The target was a DUF4315 family protein from Holdemania.

Target sequence: MEENKEEIQWITKIRRHFNLRIEIYKRKKTIKQCKKEILQTTLQLGKVTYQCFLNQKESEEIAALSSYIQQRLATVAELEQQIQQLRQGEEEQDFLDAMF

Starting antibody Fv, with heavy (HC) and light (LC) chains each numbered sequentially: VH: EVQLVESGGGLVQPGGSLRLSCAASGFYFKYKIMNWVRQAPGKGLEWVGEILFESNGPTTHYAESVKGRFTISRDDSKNSLYLQMNSLKTEDTAVYYCARGDPGTNEGGLGGPGLDPWGQGTTVTVSS VL: DIVMTQTPLSLSVTPGQPASISCKSSQSLQLGNLAVLLNWVLQKPGQSPQRLIYEVSNRDSGVPDRFSGSGSGTDFTLKISRVEAEDVGVYYCMQSLRLPTFGQGTKLEIK

Structure prediction before any mutation:
Amino acid sequence: MEENKEEIQWITKIRRHFNLRIEIYKRKKTIKQCKKEILQTTLQLGKVTYQCFLNQKESEEIAALSSYIQQRLATVAELEQQIQQLRQGEEEQDFLDAMF
Amino acid sequence: EVQLVESGGGLVQPGGSLRLSCAASGFYFKYKIMNWVRQAPGKGLEWVGEILFESNGPTTHYAESVKGRFTISRDDSKNSLYLQMNSLKTEDTAVYYCARGDPGTNEGGLGGPGLDPWGQGTTVTVSS
Amino acid sequence: DIVMTQTPLSLSVTPGQPASISCKSSQSLQLGNLAVLLNWVLQKPGQSPQRLIYEVSNRDSGVPDRFSGSGSGTDFTLKISRVEAEDVGVYYCMQSLRLPTFGQGTKLEIK
Repeated sequence: MEENKEEIQWITKIRRHFNLRIEIYKRKKTIKQCKKEILQTTLQLGKVTYQCFLNQKESEEIAALSSYIQQRLATVAELEQQIQQLRQGEEEQDFLDAMF
Repeated sequence: EVQLVESGGGLVQPGGSLRLSCAASGFYFKYKIMNWVRQAPGKGLEWVGEILFESNGPTTHYAESVKGRFTISRDDSKNSLYLQMNSLKTEDTAVYYCARGDPGTNEGGLGGPGLDPWGQGTTVTVSS
Repeated sequence: DIVMTQTPLSLSVTPGQPASISCKSSQSLQLGNLAVLLNWVLQKPGQSPQRLIYEVSNRDSGVPDRFSGSGSGTDFTLKISRVEAEDVGVYYCMQSLRLPTFGQGTKLEIK
């Protein structure tokens, strides 16, 4: 009886840690994609801006590209905070499990 | 769960003012572009404006129909979005929705620019 | 402003049959070589709008796979392969490239 309770608790803890790794991995993968898109968008923004400067023309694309970069930067910051919160939540639960 | 709840709608006379609020929960509000969208009775959806995030005072953009009369603000410490409406006209009569502008980050996935989720709406009636 | 034009404005469909909604924009919704910023939104009777599809063809979580989006540039289509009673409502296309604008809406009804 006591061994079965300890085995169930151990299995639950392992499942929790595995799910945590999956959730962190998803977010890190998304961050990597965002950084790649930020770089690509920044290069496109530079190209459009330079062409506008050379031709003394305006382009609505500059505002759209800038907004897209801002959104992806915000996404990276949010995902980094989500990862931090996931790790803090697991540490708090491990502490509580150890105490009881 | 992600929730947006609007409040502050009511009846007001033309030329009057009204302030709408949107309470957000279930996501990191400070990282999100937030939007106001309205729907006149029996009509389609009309974007009103957006407020970006920014450490030095967030940038705002407005539809031409409301520019100069409406002001969007946010209080990240209260997870709240606001719409100050001044010089109201009868054509401003609508249900007003708040909507999140960068969905998909709460689940660890990447969405595109768009509006999701939307609140339940609050009704503004501008009438003599 | 980018004008979004939907056709048809009203659609009555027998359950189990397909439905197709067209959306045209007054200018390309292509953002460089990065994305095409066209969204589909559904407003069911008495409910708030909900996003169905972002970036032309990506279904949001929980959206049935009978919904599909396609198109490029200025011409876009939402298809429902087998219409169900729960699909009734008004469908809007929406661009998010510059200062979001919506189509007029397409009301889907069951015949």

All structures and binding effects were model predictions, and experiments might show otherwise.

## Mutant 1: HC Tyr28 to Trp

With the starting Fv as the template, HC Tyr28 to Trp left predicted binding about the same. Both rings lay against target Glu78, Gln81, Gln82 and Gln85, suggesting that either could cover this polar helical surface. Elsewhere, HC Thr105 lost contact with target Thr75 and a backbone hydrogen bond to Gln82. The mutation was not kept.

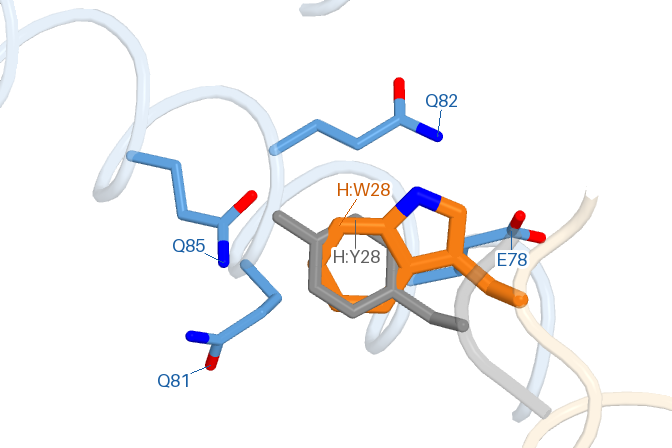
HC Tyr28 to Trp (old side chain gray, new orange) beside target Glu78, Gln81, Gln82 and Gln85 (blue). Throughout, dashed lines are the polar contacts of just the one model drawn; the text goes by what most predictions agree on, which may be fewer bonds.

## Mutant 2: HC Tyr31 to His, LC Arg98 to Trp

Combining HC Tyr31 to His with LC Arg98 to Trp was predicted to weaken binding greatly. The tyrosine had rested on target Ala77, Glu78 and Gln81 and hydrogen-bonded to Gln81, while the arginine only grazed target Glu60 and Ala63. The mutant could not be placed reliably, and neither mutation could be blamed alone.

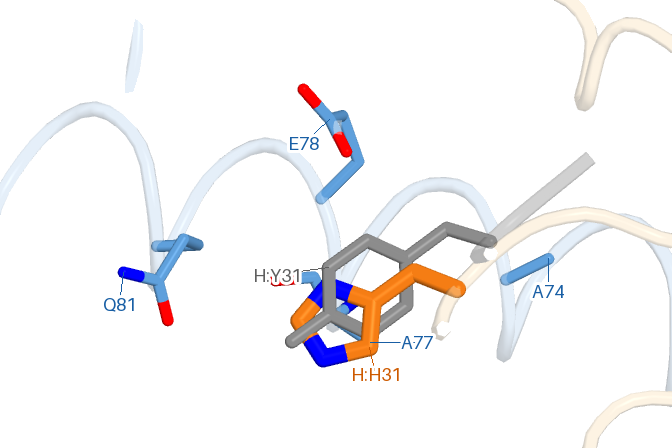
HC Tyr31 to His, with target Ala74, Ala77, Glu78 and Gln81.

## Mutant 3: HC Leu52 to Glu

HC Leu52 to Glu came out ahead in the prediction and became the template. Both residues merely brushed target Gln70, while HC Tyr28 lost contact with target Gln85, and HC Thr105 with target Thr75 and Gln82. These contacts did not explain the gain, although a polar side chain may have suited this lightly engaged position better.

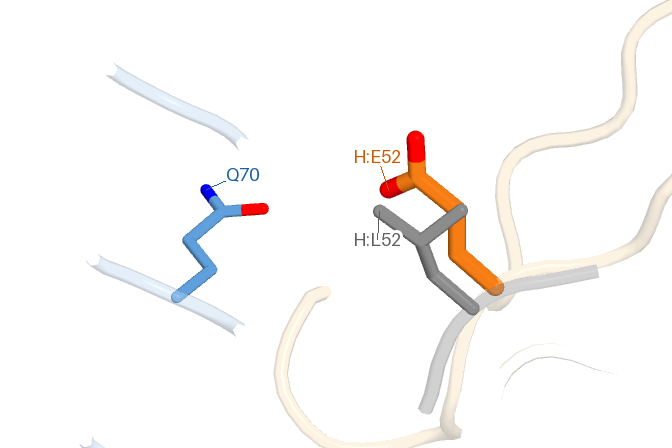
HC Leu52 to Glu, near target Gln70.

## Mutant 4: HC Pro103 to Gly

Predicted binding hardly changed with HC Pro103 to Gly. Proline had leaned on target Gln71, whereas glycine made no lasting contact. HC Thr105 regained its backbone hydrogen bond to target Gln82, perhaps offsetting the loss. The template kept proline.

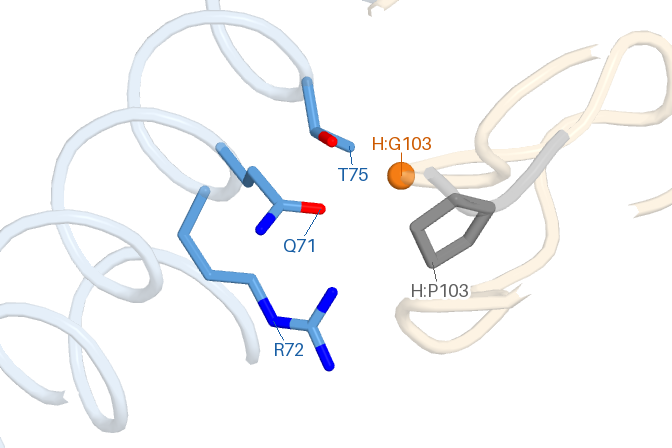
HC Pro103 to Gly, with target Gln71, Arg72 and Thr75.

## Mutant 5: HC Tyr31 to Glu, LC Leu31 to Phe

Together, HC Tyr31 to Glu and LC Leu31 to Phe were predicted to destabilize the complex severely. In the template, the tyrosine met target Ala74, Ala77, Glu78 and Gln81, and the leucine sat against target Ala64, Leu65 and Tyr68. No dependable binding mode emerged. Repulsion from target Glu78 and crowding by the new ring were both possible, but could not be separated.

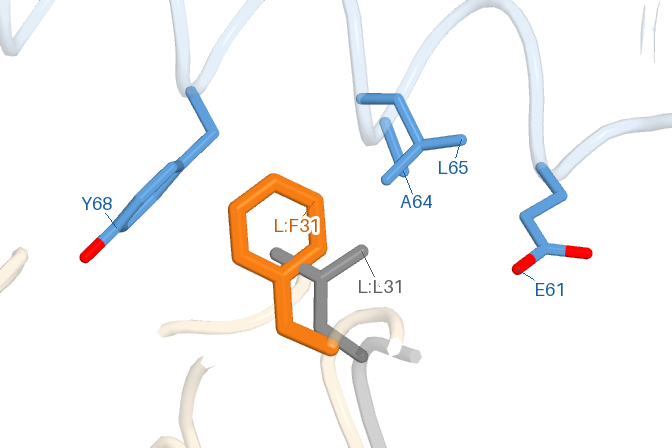
LC Leu31 to Phe, with target Glu61, Ala64, Leu65 and Tyr68.

## Mutant 6: HC Tyr28 to Thr

HC Tyr28 to Thr was predicted to diminish binding. Threonine stayed against target Glu78 and added a hydrogen bond to it, but did not reach Gln81 or Gln82 as tyrosine had. Elsewhere, LC Leu97 gained contact with target Ala64, and HC Asn106 lost a backbone hydrogen bond to target Arg27. Broad coverage by a ring appeared more valuable than the added bond.

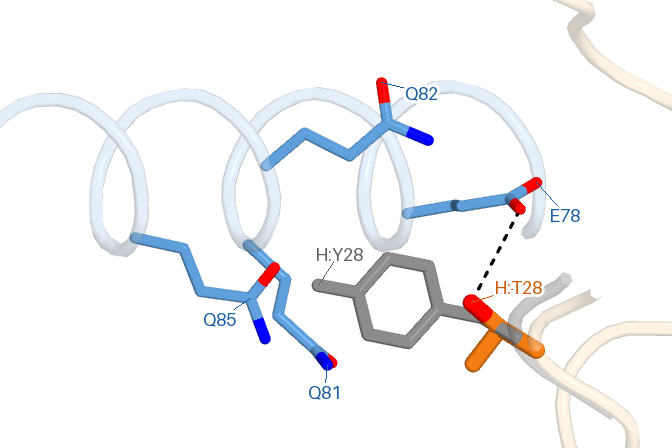
HC Tyr28 to Thr, with target Glu78, Gln81, Gln82 and Gln85.

## Mutant 7: LC Ala35 to His

LC Ala35 to His was predicted to strengthen binding and was carried forward. Alanine had made no persistent contact, but histidine lay against target Tyr68 and hydrogen-bonded to both Glu37 and Tyr68. HC Leu110 also picked up target Cys34. The longer, polar side chain probably helped by reaching partners that alanine could not.

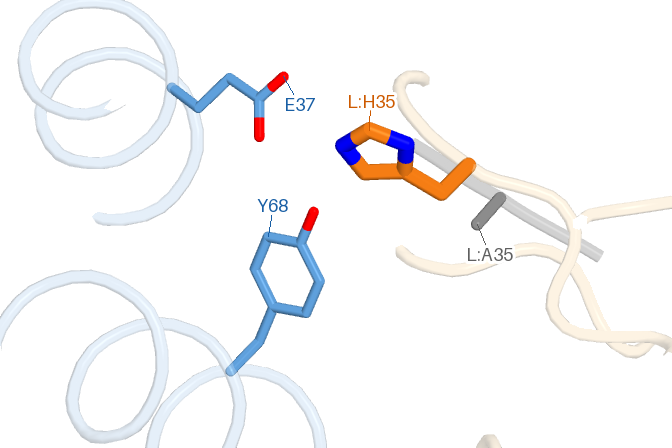
LC Ala35 to His, beside target Glu37 and Tyr68.

## Mutant 8: HC Gly101 to Leu, LC Val36 to Thr

Pairing HC Gly101 to Leu with LC Val36 to Thr was predicted to boost binding, and both entered the template. Neither original residue had steadily engaged the target, nor did the threonine, and the leucine only skimmed target Gln71. HC Pro103, however, gained a backbone hydrogen bond to target Arg72. An indirect effect on loop shape was plausible, though neither mutation was tested alone.

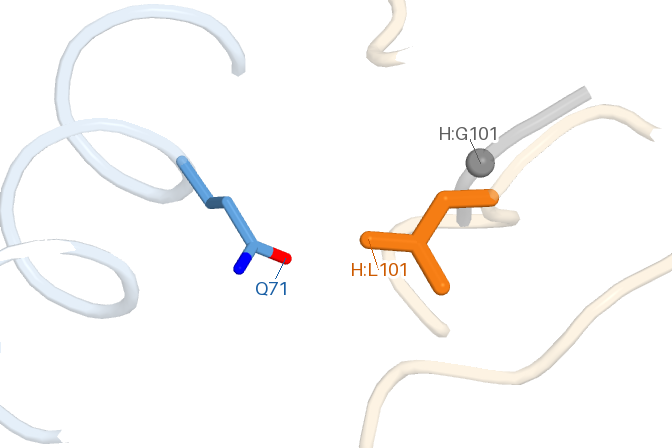
HC Gly101 to Leu, near target Gln71.

## Mutant 9: LC Leu31 to Trp

Predicted binding was far weaker with LC Leu31 to Trp. Leucine had fitted against a hydrophobic patch formed by target Ala64, Leu65 and Tyr68, whereas the mutant had no trustworthy placement. The indole was probably too bulky, in keeping with the earlier double mutant that carried phenylalanine here.

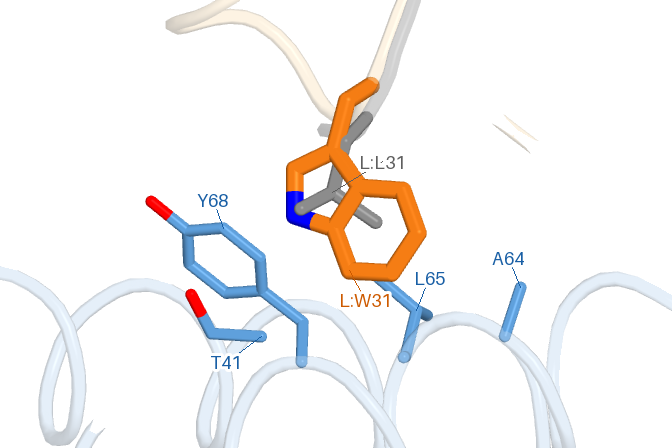
LC Leu31 to Trp, with target Thr41, Ala64, Leu65 and Tyr68.

## Mutant 10: HC Tyr31 to Ile

HC Tyr31 to Ile came out far behind in the prediction. Isoleucine retained target Glu78 but lost Ala77 and Gln81, including the hydrogen bond, and HC Tyr28 parted from target Gln81 and Gln85. New contacts from LC Gly32 to target Glu61 and LC Leu34 to target Thr41 did not compensate. This single mutation suggested that hydrophobicity could not replace tyrosine's reach and hydrogen bonding.

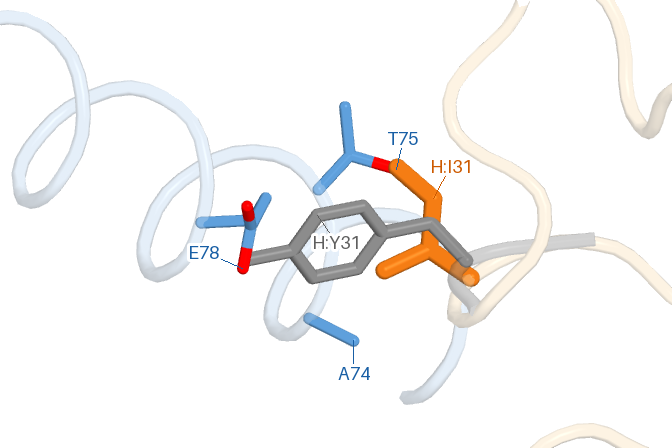
HC Tyr31 to Ile, with the old binder laid onto the new pose, beside target Ala74, Thr75 and Glu78.

## Mutant 11: HC Ile33 to Thr

Mutating HC Ile33 to Thr was predicted to weaken binding. Isoleucine had pressed against target Gln71, while the smaller, more polar threonine held no stable contact. Lost nonpolar packing was the likely cause.

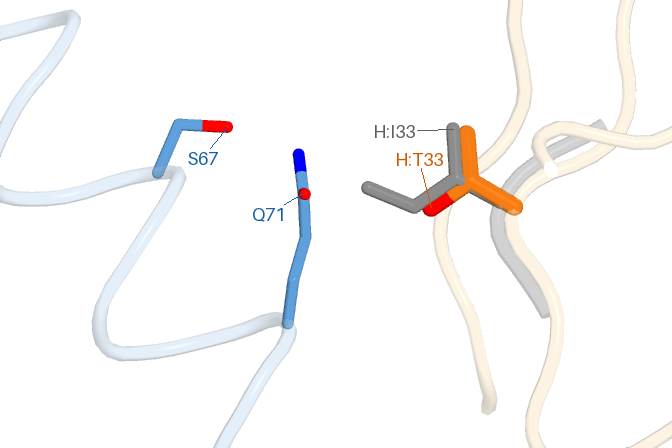
HC Ile33 to Thr, with target Ser67 and Gln71.

## Mutant 12: LC His35 to Phe

LC His35 to Phe was predicted to destabilize the complex sharply. No reliable arrangement was obtained, so the new contacts were unknown. Phenylalanine kept a ring but could not reproduce histidine's hydrogen bonds to target Glu37 and Tyr68, suggesting that a large residue here needed a polar group.

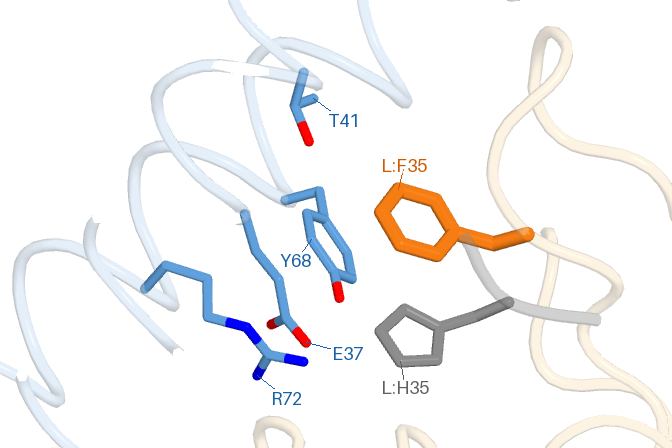
LC His35 to Phe, with target Glu37, Thr41, Tyr68 and Arg72.

## Mutant 13: LC Leu34 to Asn

With LC Leu34 to Asn, predicted binding was weaker. The mutation exchanged packing against target Glu37 for a hydrogen bond to Gln40. Because polar groups give up bonds to water when they pair, the new bond may have returned less than the leucine contact had.

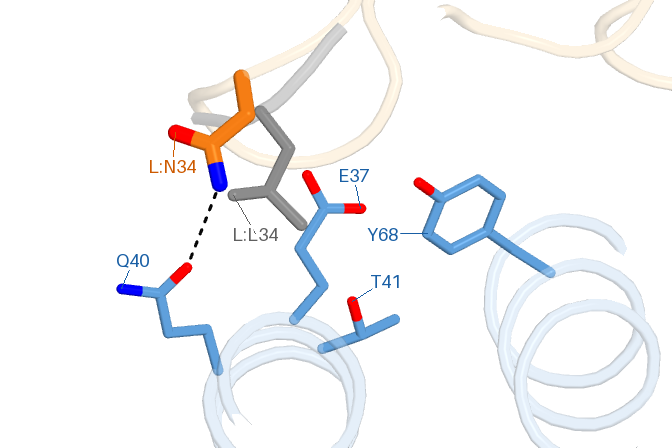
LC Leu34 to Asn, with target Glu37, Gln40, Thr41 and Tyr68.

## Mutant 14: HC Glu52 to Arg

HC Glu52 to Arg came out roughly level in the prediction. Where glutamate had scarcely reached target Gln70, arginine hydrogen-bonded to Ser67 and Gln70 and lay along Ser67. HC Pro113 also gained contact with target Gln71. The added contacts brought no evident benefit, and the position seemed to accept either charge. Glutamate was retained.

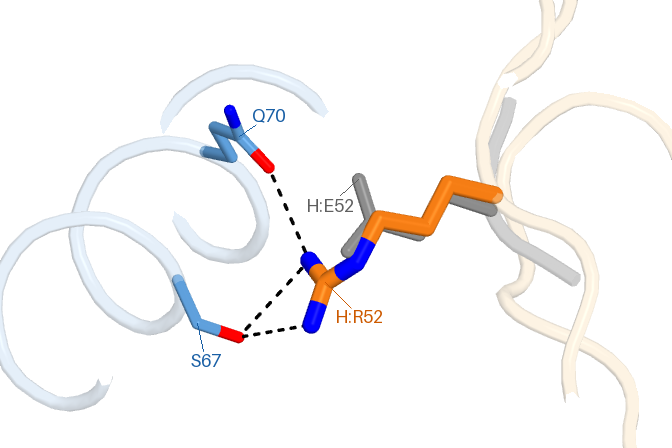
HC Glu52 to Arg, beside target Ser67 and Gln70.

## Mutant 15: LC His35 to Lys

LC His35 to Lys made little difference to predicted binding. Lysine kept the packing against target Tyr68 and replaced histidine's hydrogen bonds with a salt bridge to Glu37, while LC Leu34 gained contact with target Thr41. The nearby positive charge of target Arg72 may have cancelled any advantage. Histidine stayed in the template.

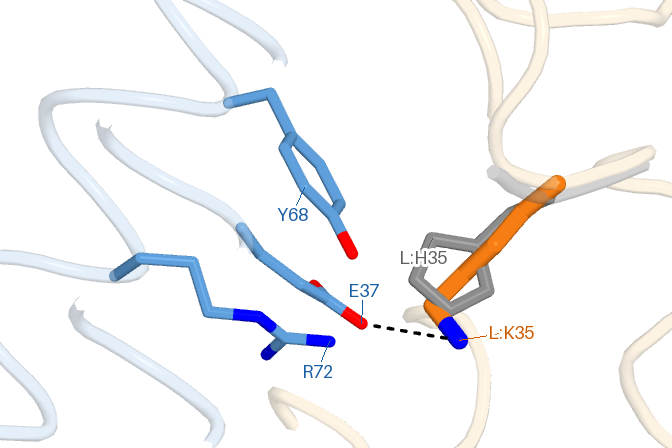
LC His35 to Lys, with target Glu37, Tyr68 and Arg72.

## Mutant 16: HC Tyr31 to Arg, HC Glu52 to Gln

HC Tyr31 to Arg plus HC Glu52 to Gln was predicted to diminish binding greatly. Arginine contacted target Ala74 instead of Ala77, Glu78 and Gln81, and HC Tyr28 lost target Gln82 and Gln85. Glutamine, like glutamate, only grazed target Gln70. The contacts pointed toward the loss of tyrosine, although the pair did not isolate it.

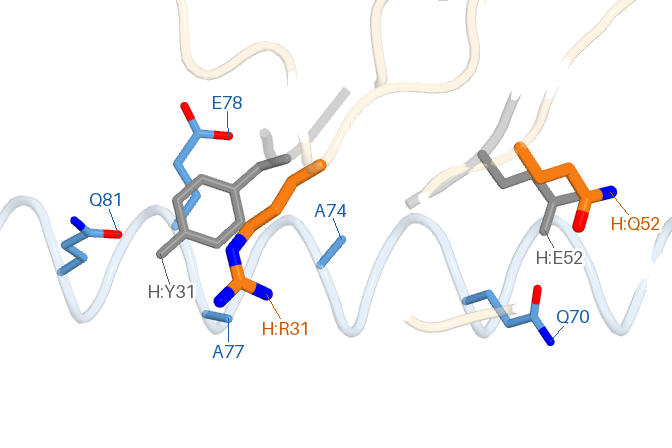
HC Tyr31 to Arg and HC Glu52 to Gln, with target Gln70, Ala74, Ala77, Glu78 and Gln81.

## Mutant 17: HC Tyr28 to His

HC Tyr28 to His fell behind the template in the prediction. Histidine still met target Glu78 and Gln82, but gave up Gln81 and Gln85, including a hydrogen bond to Gln85. As with threonine, the smaller side chain seemed to cover too little of the helix.

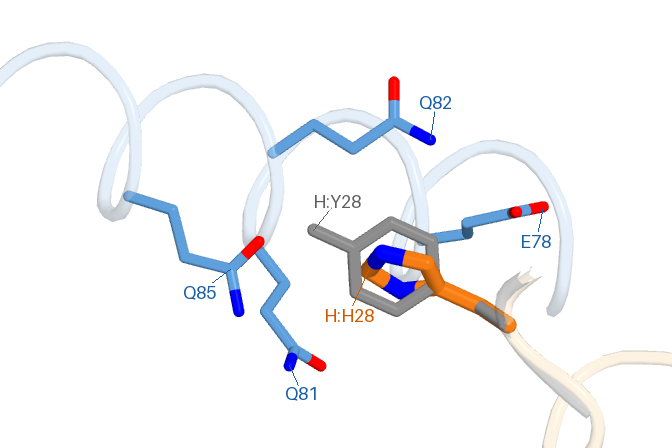
HC Tyr28 to His, with target Glu78, Gln81, Gln82 and Gln85.

## Mutant 18: HC Tyr31 to Met, HC Leu110 to Glu

Predicted binding was much weaker when HC Tyr31 to Met accompanied HC Leu110 to Glu. The tyrosine had engaged target Ala77, Glu78 and Gln81, and the leucine target Gln33, Cys34, Glu37 and Arg72. The mutant could not be positioned with confidence. Losing the ring, placing an acid near target Glu37, or both may have been responsible.

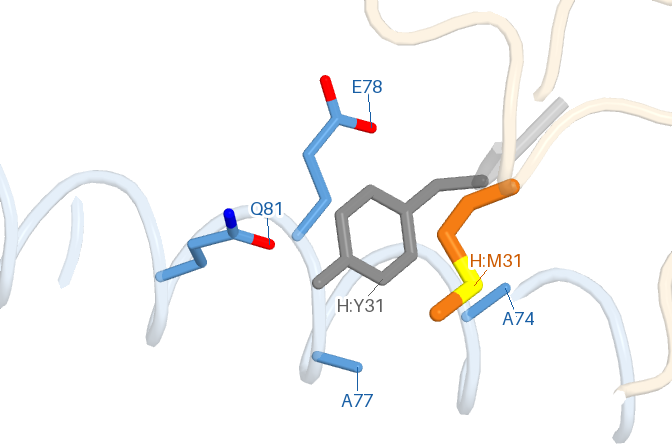
HC Tyr31 to Met, with target Ala74, Ala77, Glu78 and Gln81.

## Final design and target preferences

Mutant 8 was the best design overall, carrying HC Leu52 to Glu, HC Gly101 to Leu, LC Ala35 to His and LC Val36 to Thr. It came out far ahead of the starting Fv in the prediction, and its interface was modelled with moderate confidence.

Final sequence: VH: EVQLVESGGGLVQPGGSLRLSCAASGFYFKYKIMNWVRQAPGKGLEWVGEIEFESNGPTTHYAESVKGRFTISRDDSKNSLYLQMNSLKTEDTAVYYCARLDPGTNEGGLGGPGLDPWGQGTTVTVSS VL: DIVMTQTPLSLSVTPGQPASISCKSSQSLQLGNLHTLLNWVLQKPGQSPQRLIYEVSNRDSGVPDRFSGSGSGTDFTLKISRVEAEDVGVYYCMQSLRLPTFGQGTKLEIK

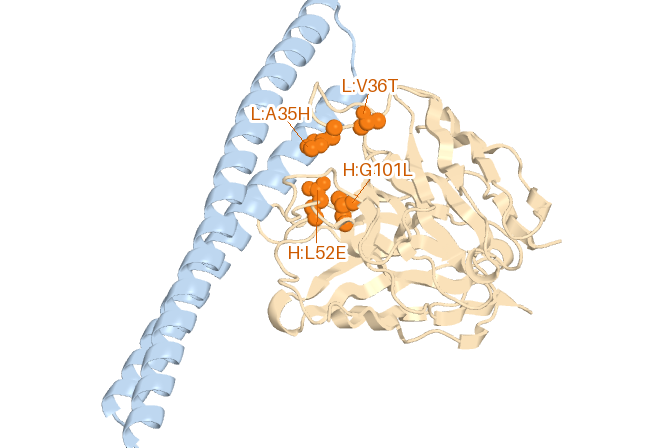
The final complex, with the target pale blue, the binder pale orange and side chains that differ from the start as orange spheres.

The predictions favored large aromatic residues along the target helix from Ala77 to Gln85: Tyr or Trp at HC 28, and Tyr at HC 31. They favored aliphatic packing by HC Ile33 on target Gln71, LC Leu31 on target Ala64, Leu65 and Tyr68, and LC Leu34 on target Glu37. At LC 35, they preferred a hydrogen-bond donor, His or Lys, that reached target Glu37 while lying against Tyr68.

HC 52 accepted either charge, and HC Leu101 and LC Thr36 were supported only as a pair. The modelled interface also included packing by HC Leu110 and salt bridges from HC Lys32 to target Glu78 and HC Glu107 to target Lys26, none tested individually.

The predictions argued against replacing HC Tyr31, shrinking HC 28, putting a bulky ring at LC 31 or a nonpolar ring at LC 35, and trading the packing at HC 33 or LC 34 for a small polar side chain.